# Side-chain replacements in a minibinder against a Modestobacter roseus universal stress protein

The binder covered a largely nonpolar surface of a universal stress protein family protein from Modestobacter roseus. The surface comprised helical stretches rich in alanine and other aliphatic residues, bordered by loops and the end of the chain. All structures and binding outcomes described here were computed, and none was measured.

Target sequence, possibly one domain of the protein: MPAPSLLRVRRSSPVQPPEAAGPPPPGARRRLLAVVLDETDLDTLLPPAIAAAVLDDRPLTVAVLRPSPGWTIDAALVAALAVESERVTGQLTARAGARVRAAGLEPHVVVHHVRGLRGRRRATALTRALREVARRYDAEPIVRPLP

Starting binder, 68 residues: SLKELIEEYIKNNPDDKANFVYNVLILYLKLKGVKDYRELSKEERREFIRGAKEGMKKYFGIDYDELQ

A model of the two together, with the target as the first chain:
């Protein structure tokens, strides 16, 4: 029972949440949540999200959403795709953290693996993932980015 | 000053709506000699926020507080 939760339910993230053990102070503003899928999002969505965090005086969580690794009949292909996927994930995570840190904010970058990102139910998968990450980190998704 | 910094930024980057606040923040932190936004005084942070919102409205027609 514990082993499946370690692989599929518990996420392995290179960046741990910096949350303190104690409850937040009274009146603390909720975290803002920005979602990054690829390098285009790093350049177009992340700077406005960082700006929103500064303008609203709220902490920021950046969620890098990655397709879940699939299990296909070709194990060599799965392994090669997994290696490349890990490389892309690491690059996105590092670059997101660097942009947040360059703005002088505490970096909080998490990786969340999402089933269905490549399928016809992509919008549903994204909505579910956004809700799950928002709940997990007690964060409010940014729904009105700067134009 | 922040106003002068914003004016120079816009002069060199007149169409950069999406990155305006972020890039001005980076420049403002350098101007103040700090690496962390939270090292700014409370008054400096309020000055930045107000100046950035005024800049968005003046140069891009964006009223950030109405975006909510």
């Amino acid at each position: 029972m514990p082993a499946p939760s370690l692989l599929r339910v518990r996420r392995s993230s290179p960046v741990q949440p910096p949350e303190a053990a104690g409850p937040p102070p009274p009146g603390a503003r909720r975290r803002l949540l920005a979602v990054v899928l690829d390098e285009t999002d790093l350049d177009t969505l992340l700077p406005p999200a960082i700006a929103a965090a500064v303008l609203d005086d709220r902490p920021l969580t950046v969620a890098v959403l990655r397709p879940s690794p699939g299990w296909t009949i070709d194990a060599a292909l799965v392994a090669a795709l997994a290696v490349e996927s890990e490389r892309v994930t690491g690059q996105l995570t590092a670059r997101a953290g660097a942009r947040v840190r360059a703005a002088g904010l505490e970096p909080h970058v998490v990786v969340h693996h999402v089933r269905g990102l490549r399928g016809r139910r992509r919008a549903t998968a994204l909505t579910r993932a956004l809700r799950e990450v928002a709940r997990r980190y007690d964060a409010e998704p940014i729904v009105r980015p700067l134009p | 000053s922040l106003k002068e910094l914003i004016e120079e930024y816009i002069k060199n980057n007149p169409d950069d709506k999406a990155n305006f606040v972020y890039n001005v923040l980076i420049l403002y932190l350098k101007l103040k000699g700090v690496k962390d936004y939270r090292e700014l005084s409370k008054e400096e942070r309020r000055e930045f926020i107000r100046g950035a919102k005024e800049g968005m409205k003046k140069y891009f027609g964006i009223d950030y507080d109405e975006l909510q």

Initially, the binder's second helix lay across target Pro47, Ile50, Ala51, Val54, Leu55, Arg99, Ala102 and Ala103. Its third helix and loops also reached the target. Each step was applied to the baseline, the best design up to that point, and compared with it. All replacements were in the binder.

## Step 1

Val21Ile/Leu29Ile/Ile49Phe/Tyr64Ser made the modelled interaction much weaker. In the baseline's second helix, Val21 had rested on target Ala51 and Leu55, and Leu29 on Ala103. Binder Ile49, in the third helix, had met Leu55, while loop residue Tyr64 lay against Leu55, Asp56 and Leu146 and hydrogen-bonded to Asp56.

The variant could not be placed reliably. Serine is too short to cover what tyrosine did, and phenylalanine may have crowded Leu55, but the four effects were inseparable. The starting design remained the baseline.

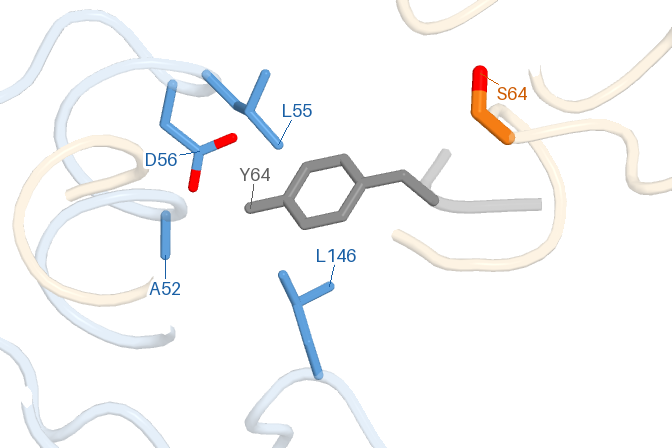
Tyr64Ser, overlaid on the earlier pose near target Leu55, Asp56 and Leu146, with the old side chain gray, the new one orange and target residues blue. These views use one predicted model apiece and draw its polar contacts as dashes; the discussion ignores those that don't recur across predictions.

## Step 2

With Lys17Arg/Ala18Phe/Asn19Gly/Leu27Ala, the binder became far more likely to bind, by the model. In the loop before the second helix, Lys17 had lacked a stable contact, whereas Arg17 hydrogen-bonded to the backbone of target Pro147. Ala18 had only grazed the target, but Phe18 settled against Thr44 and Leu146.

Gly19 gave up most of Asn19's contact with target Pro47, and position 27 stayed clear of the interface. Binder Ile26 lost target Ala103, and Tyr37 lost Gly104. The longer loop side chains plausibly outweighed these losses, although no replacement was tested alone. All four were carried forward.

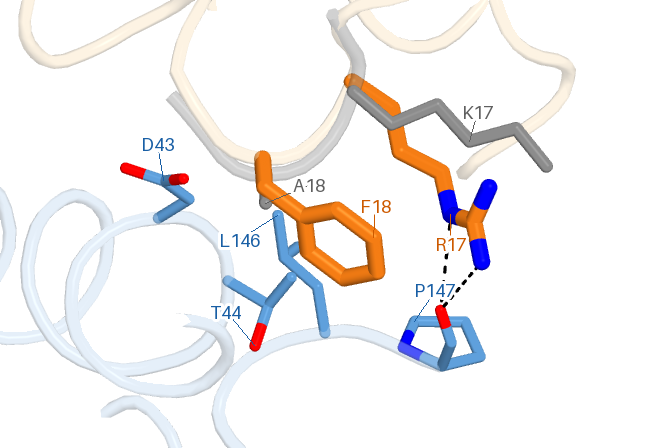
Ala18Phe and Lys17Arg beside target Asp43, Thr44, Leu146 and Pro147, with the old binder overlaid on the new pose.

## Step 3

The predicted interaction weakened sharply after Phe18Lys/Val24Ile/Leu29Met/Lys42Glu. Lys18 merely brushed target Pro48, abandoning the ring's contacts with Thr44 and Leu146. Position 29 remained marginal, and positions 24 and 42 had no lasting contact before or after.

The binder shifted: its Lys53 reached target Leu55, but Arg17 and Tyr22 lost their hydrogen bonds. Exchanging an aromatic ring for a flexible, charged chain was a plausible, unproven cause. The set was discarded.

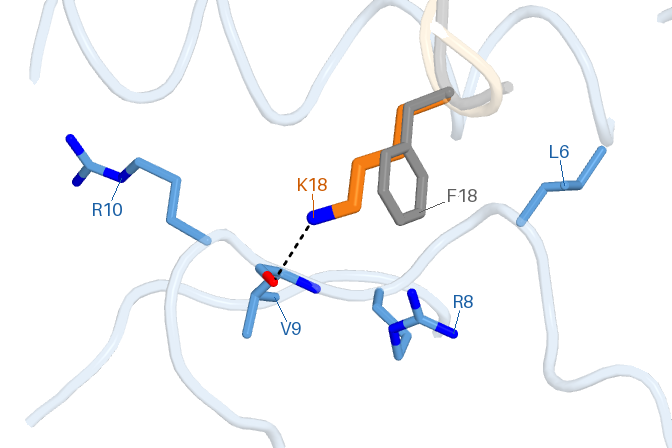
Phe18Lys with target Leu6, Arg8, Val9 and Arg10, the old binder overlaid on the new pose.

## Step 4

Ile26Phe left the binder much less likely to bind, according to the model. On the second helix, Ile26 had touched target Ala102, and Phe26 reached Ala103 as well. However, the binder moved, and Arg17 and Phe18 lost their hold on target Pro147, Thr44 and Leu146. The ring may have been too bulky to fit over these alanines in the original orientation. Ile26 was retained.

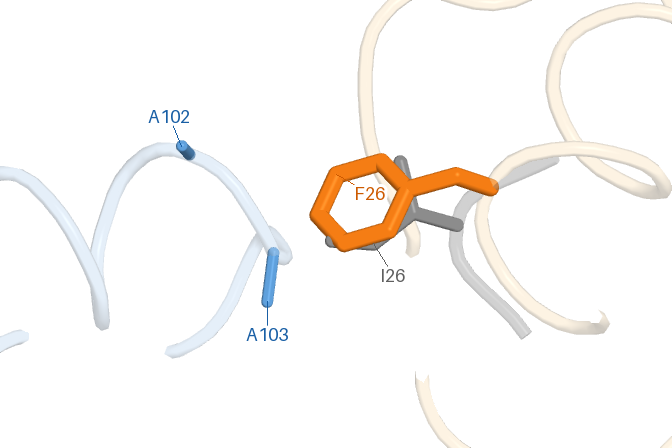
Ile26Phe beside target Ala102 and Ala103.

## Step 5

A weaker modelled interaction followed Ile62Met. Loop residue Ile62 had contacted target Leu146 and Pro147, whereas methionine kept only Pro147. Binder Met56 gained Pro147, but the Arg17 hydrogen bond and the Phe18 contacts disappeared. Branched isoleucine perhaps supported the target's chain end better than flexible methionine. The baseline was unchanged.

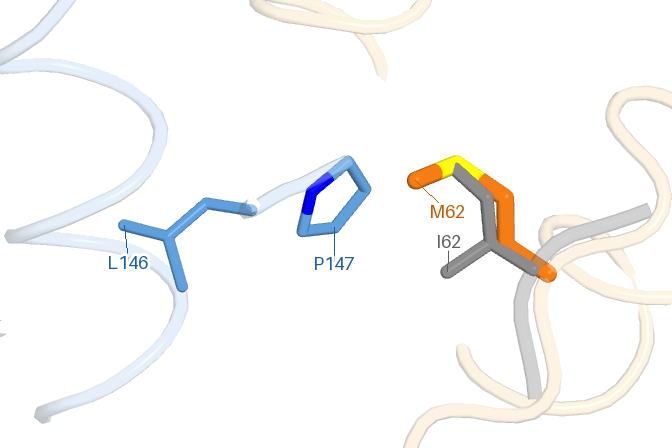
Ile62Met near target Leu146 and Pro147, with the old binder overlaid on the new pose.

## Step 6

Tyr22Met greatly reduced the predicted likelihood of binding. From the second helix, Tyr22 had spanned target Pro47, Ile50, Arg99 and Ala103 and hydrogen-bonded to the Arg99 backbone. Met22 reached only Ile50, the binder was displaced, and the Arg17 and Phe18 contacts were lost. The site apparently favored a broad ring with a hydrogen-bonding tip, and methionine offers neither. Tyr22 stayed.

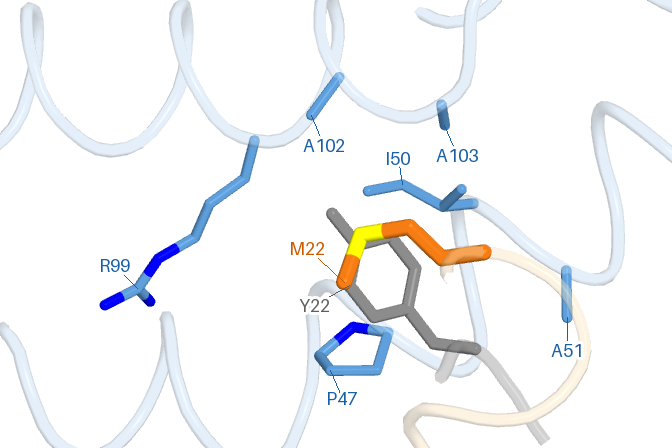
Tyr22Met among target Pro47, Ile50, Ala51, Arg99, Ala102 and Ala103.

## Step 7

After Leu29Ile, the computed interaction was weaker. Leu29 had skimmed target Ala103, and Ile29 skimmed Ala102 instead, a difference that did little to explain the result. Isoleucine branches nearer the backbone and may have suited this helical position less well. It was not adopted.

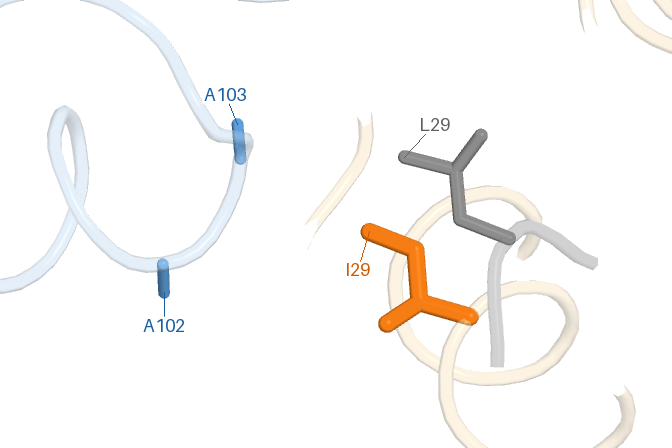
Leu29Ile beside target Ala102 and Ala103.

## Step 8

Ile49Leu strengthened the modelled interaction. In this baseline, Ile49 of the third helix no longer touched the target consistently, whereas Leu49 sat against target Leu55. Moving the branch point outward probably brought the same nonpolar volume within reach of that leucine. The variant became the baseline.

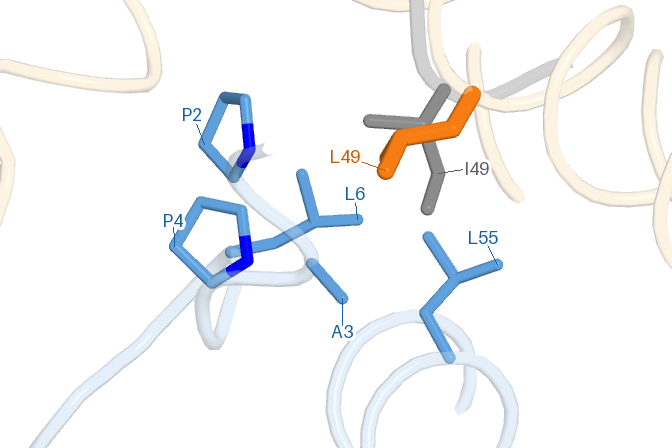
Ile49Leu with target Leu55 and nearby Pro2, Ala3, Pro4 and Leu6.

## Step 9

By the model, Ile26Asn made binding far less likely. Ile26 had covered target Ala102, and the variant yielded no dependable arrangement. An amide is a poor partner for an alanine methyl group, and asparagine is also less favorable in helices. Together with step 4, this suggested a preference for a medium-sized aliphatic residue. The baseline kept isoleucine.

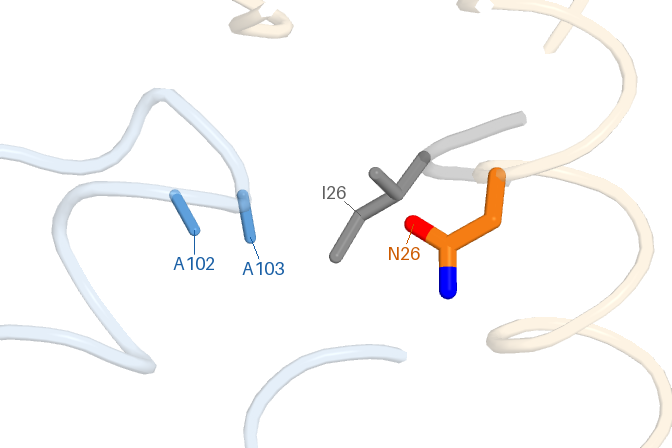
Ile26Asn near target Ala102 and Ala103.

## Step 10

Tyr22Ile/Lys35Arg/Met56Gln/Ile62Val produced a much weaker predicted interaction. It removed Tyr22's ring and hydrogen bond, made Met56 polar where the third helix met target Leu146, and shortened Ile62 at Pro147. Loop residue Lys35 had only approached target Ala103 and Gly104.

The variant's placement was uncertain. Loss of Tyr22 could have sufficed, given step 6, but the other replacements may have contributed. None was kept.

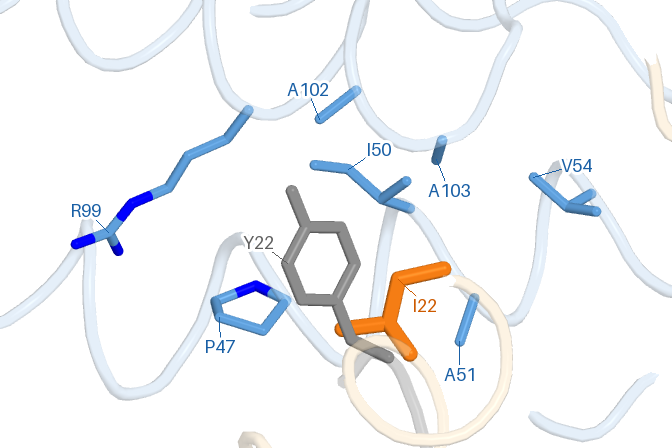
Tyr22Ile overlaid on the earlier pose, with target Pro47, Ile50, Ala51, Val54, Arg99, Ala102 and Ala103.

## Step 11

The modelled likelihood of binding fell steeply with Lys35Ile/Lys53Trp, and no credible complex emerged. Lys35 had lain at the fringe of target Ala103 and Gly104, and Lys53, in the third helix, had no persistent contact. These sparse contacts did not account for the outcome, though two new hydrophobic side chains might have disturbed the binder itself. Both lysines were retained.

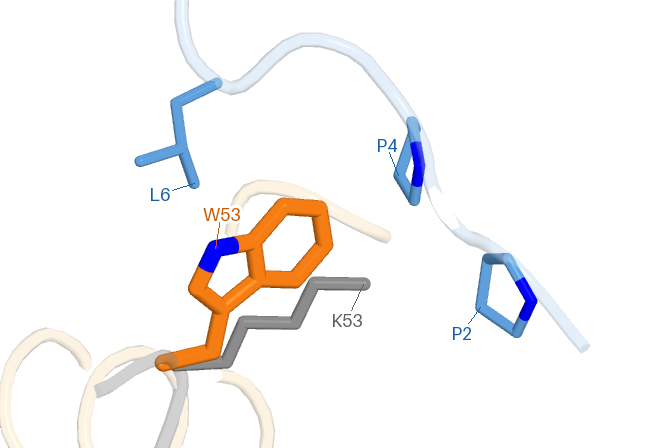
Lys53Trp overlaid on the earlier pose, near target Pro2, Pro4 and Leu6.

## Step 12

Phe48Trp weakened the computed interaction considerably. Phe48, in the third helix, had rested on target Leu55, while Trp48 met Ala51 and Val54 in a shifted complex. Binder Tyr37 gained a hydrogen bond to target Asp57, and Phe18 reached Asp43. However, Arg17 lost Pro147, Phe18 lost Leu146 and Val21 lost Ala51. The larger indole seemingly pushed the binder out of register, and Phe48 remained.

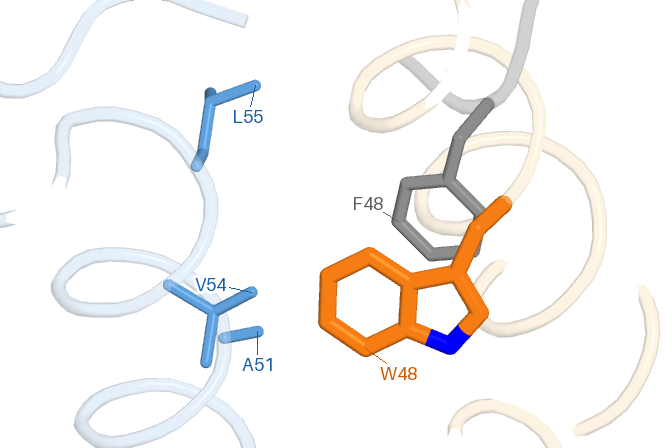
Phe48Trp beside target Ala51, Val54 and Leu55.

## Step 13

Leu25Asp/Lys35Val/Arg46Tyr/Lys53Glu was far less likely to bind, by the model. Leu25, in the second helix, had lain against target Val54. Lys35 had been peripheral, and Arg46 and Lys53 had made no regular contact. No binding position could be assigned with confidence. Burying a carboxylate against valine would be costly, making Asp25 the leading suspect, although it was not tested alone. The baseline stood.

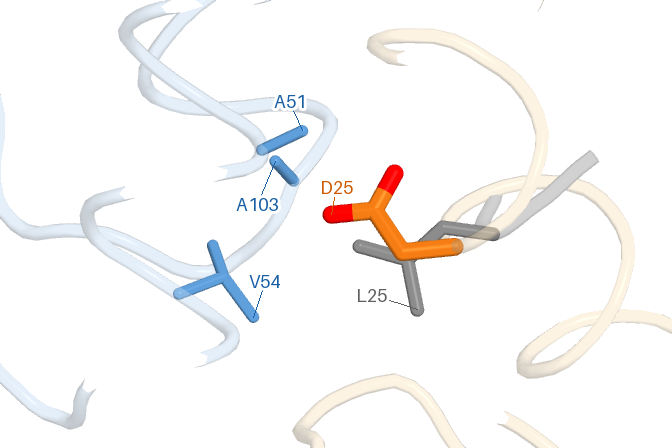
Leu25Asp overlaid on the earlier pose, with target Ala51, Val54 and Ala103.

## Step 14

With Arg17Tyr, the modelled interaction became much weaker. Arg17 had hydrogen-bonded to the backbone of target Pro147, and the variant had no well-defined position on the target. Pro147 ends the modelled chain, where arginine's long reach and positively charged hydrogen-bond donors may have served better than a rigid phenol. Arg17 was kept.

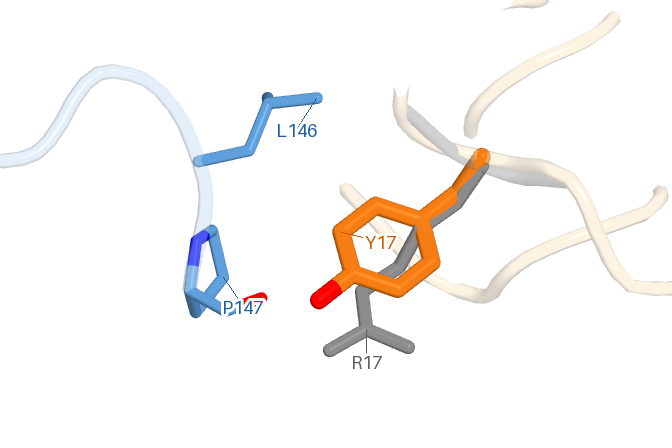
Arg17Tyr overlaid on the earlier pose, beside target Leu146 and Pro147.

## Step 15

Binding became more likely in the model after Leu29Met/Asp36Ser. Met29 made full contact with target Ala103, which Leu29 had only grazed, and binder Ile26 regained Ala103 too. Loop residue Ser36, like Asp36, was marginally in touch with target Gly104.

Methionine's longer, unbranched chain plausibly closed a gap, but serine's contribution could not be excluded. Met29 had made no such contact in step 3, so its fit appeared to depend on context. Both replacements entered the baseline.

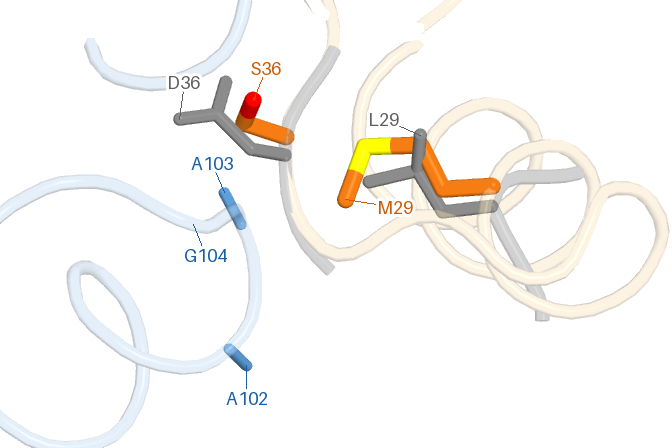
Leu29Met and Asp36Ser near target Ala102, Ala103 and Gly104.

## Step 16

Phe18His/Met29Leu/Ser36Lys/Arg38Lys left the predicted interaction essentially unchanged. His18 kept target Leu146, exchanged Thr44 for Pro48 and hydrogen-bonded to the Pro147 backbone. Leu29 still contacted Ala103, and Lys36 remained peripheral. Loop residue Arg38 had formed a salt bridge with target Asp57, which the shorter Lys38 did not maintain.

Binder Tyr37 gained a backbone hydrogen bond to target Gly104, and Leu25 replaced Ile26 on Ala103, while Tyr37 and Phe48 lost Leu55. Gains and losses apparently balanced, and the baseline was retained.

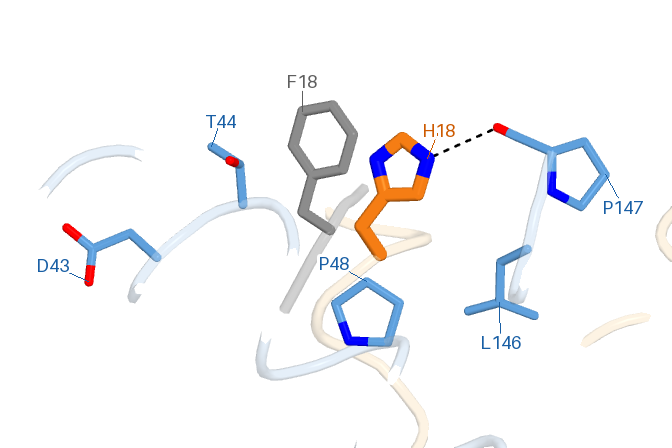
Phe18His among target Asp43, Thr44, Pro48, Leu146 and Pro147.

## The resulting design and the target's preferences

The best design came from step 15 and carried Lys17Arg/Ala18Phe/Asn19Gly/Leu27Ala/Leu29Met/Asp36Ser/Ile49Leu. Its interface was confidently modelled, and it was predicted to be far more likely to bind than the starting design.

Final sequence: SLKELIEEYIKNNPDDRFGFVYNVLIAYMKLKGVKSYRELSKEERREFLRGAKEGMKKYFGIDYDELQ

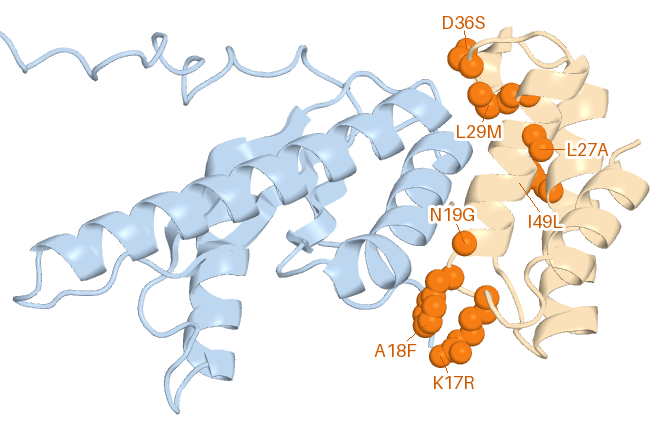
The final complex, with the target pale blue, the binder pale orange and side chains that differ from the start as orange spheres.

The predictions favored a nonpolar second helix centered on binder Tyr22, with its ring over target Pro47, Ile50 and Ala103 and a hydrogen bond to the Arg99 backbone. Around it lay aliphatic side chains: Val21 on target Ala51, Leu25 on Val54, Ile26 on Ala102 and Ala103, and methionine or leucine at position 29 on Ala103. Target Leu55 was covered by binder Tyr37, Phe48 and Leu49, with Arg38 pairing with Asp57 nearby.

At the target's chain end, the model favored arginine at binder position 17 for the Pro147 backbone and a ring at position 18 against Leu146, either phenylalanine or possibly histidine. Binder Met56 and Tyr64 also met Leu146, and Ile62 met Pro147.

The predictions argued against larger rings at positions 26 and 48, asparagine at 26, isoleucine at 29, methionine at 62, and loss of Arg17 or Tyr22. Charges at positions 18 and 25 also appeared unfavorable, though only in combined replacements. Added local contact was not favored when it dislodged the binder from the target's chain end.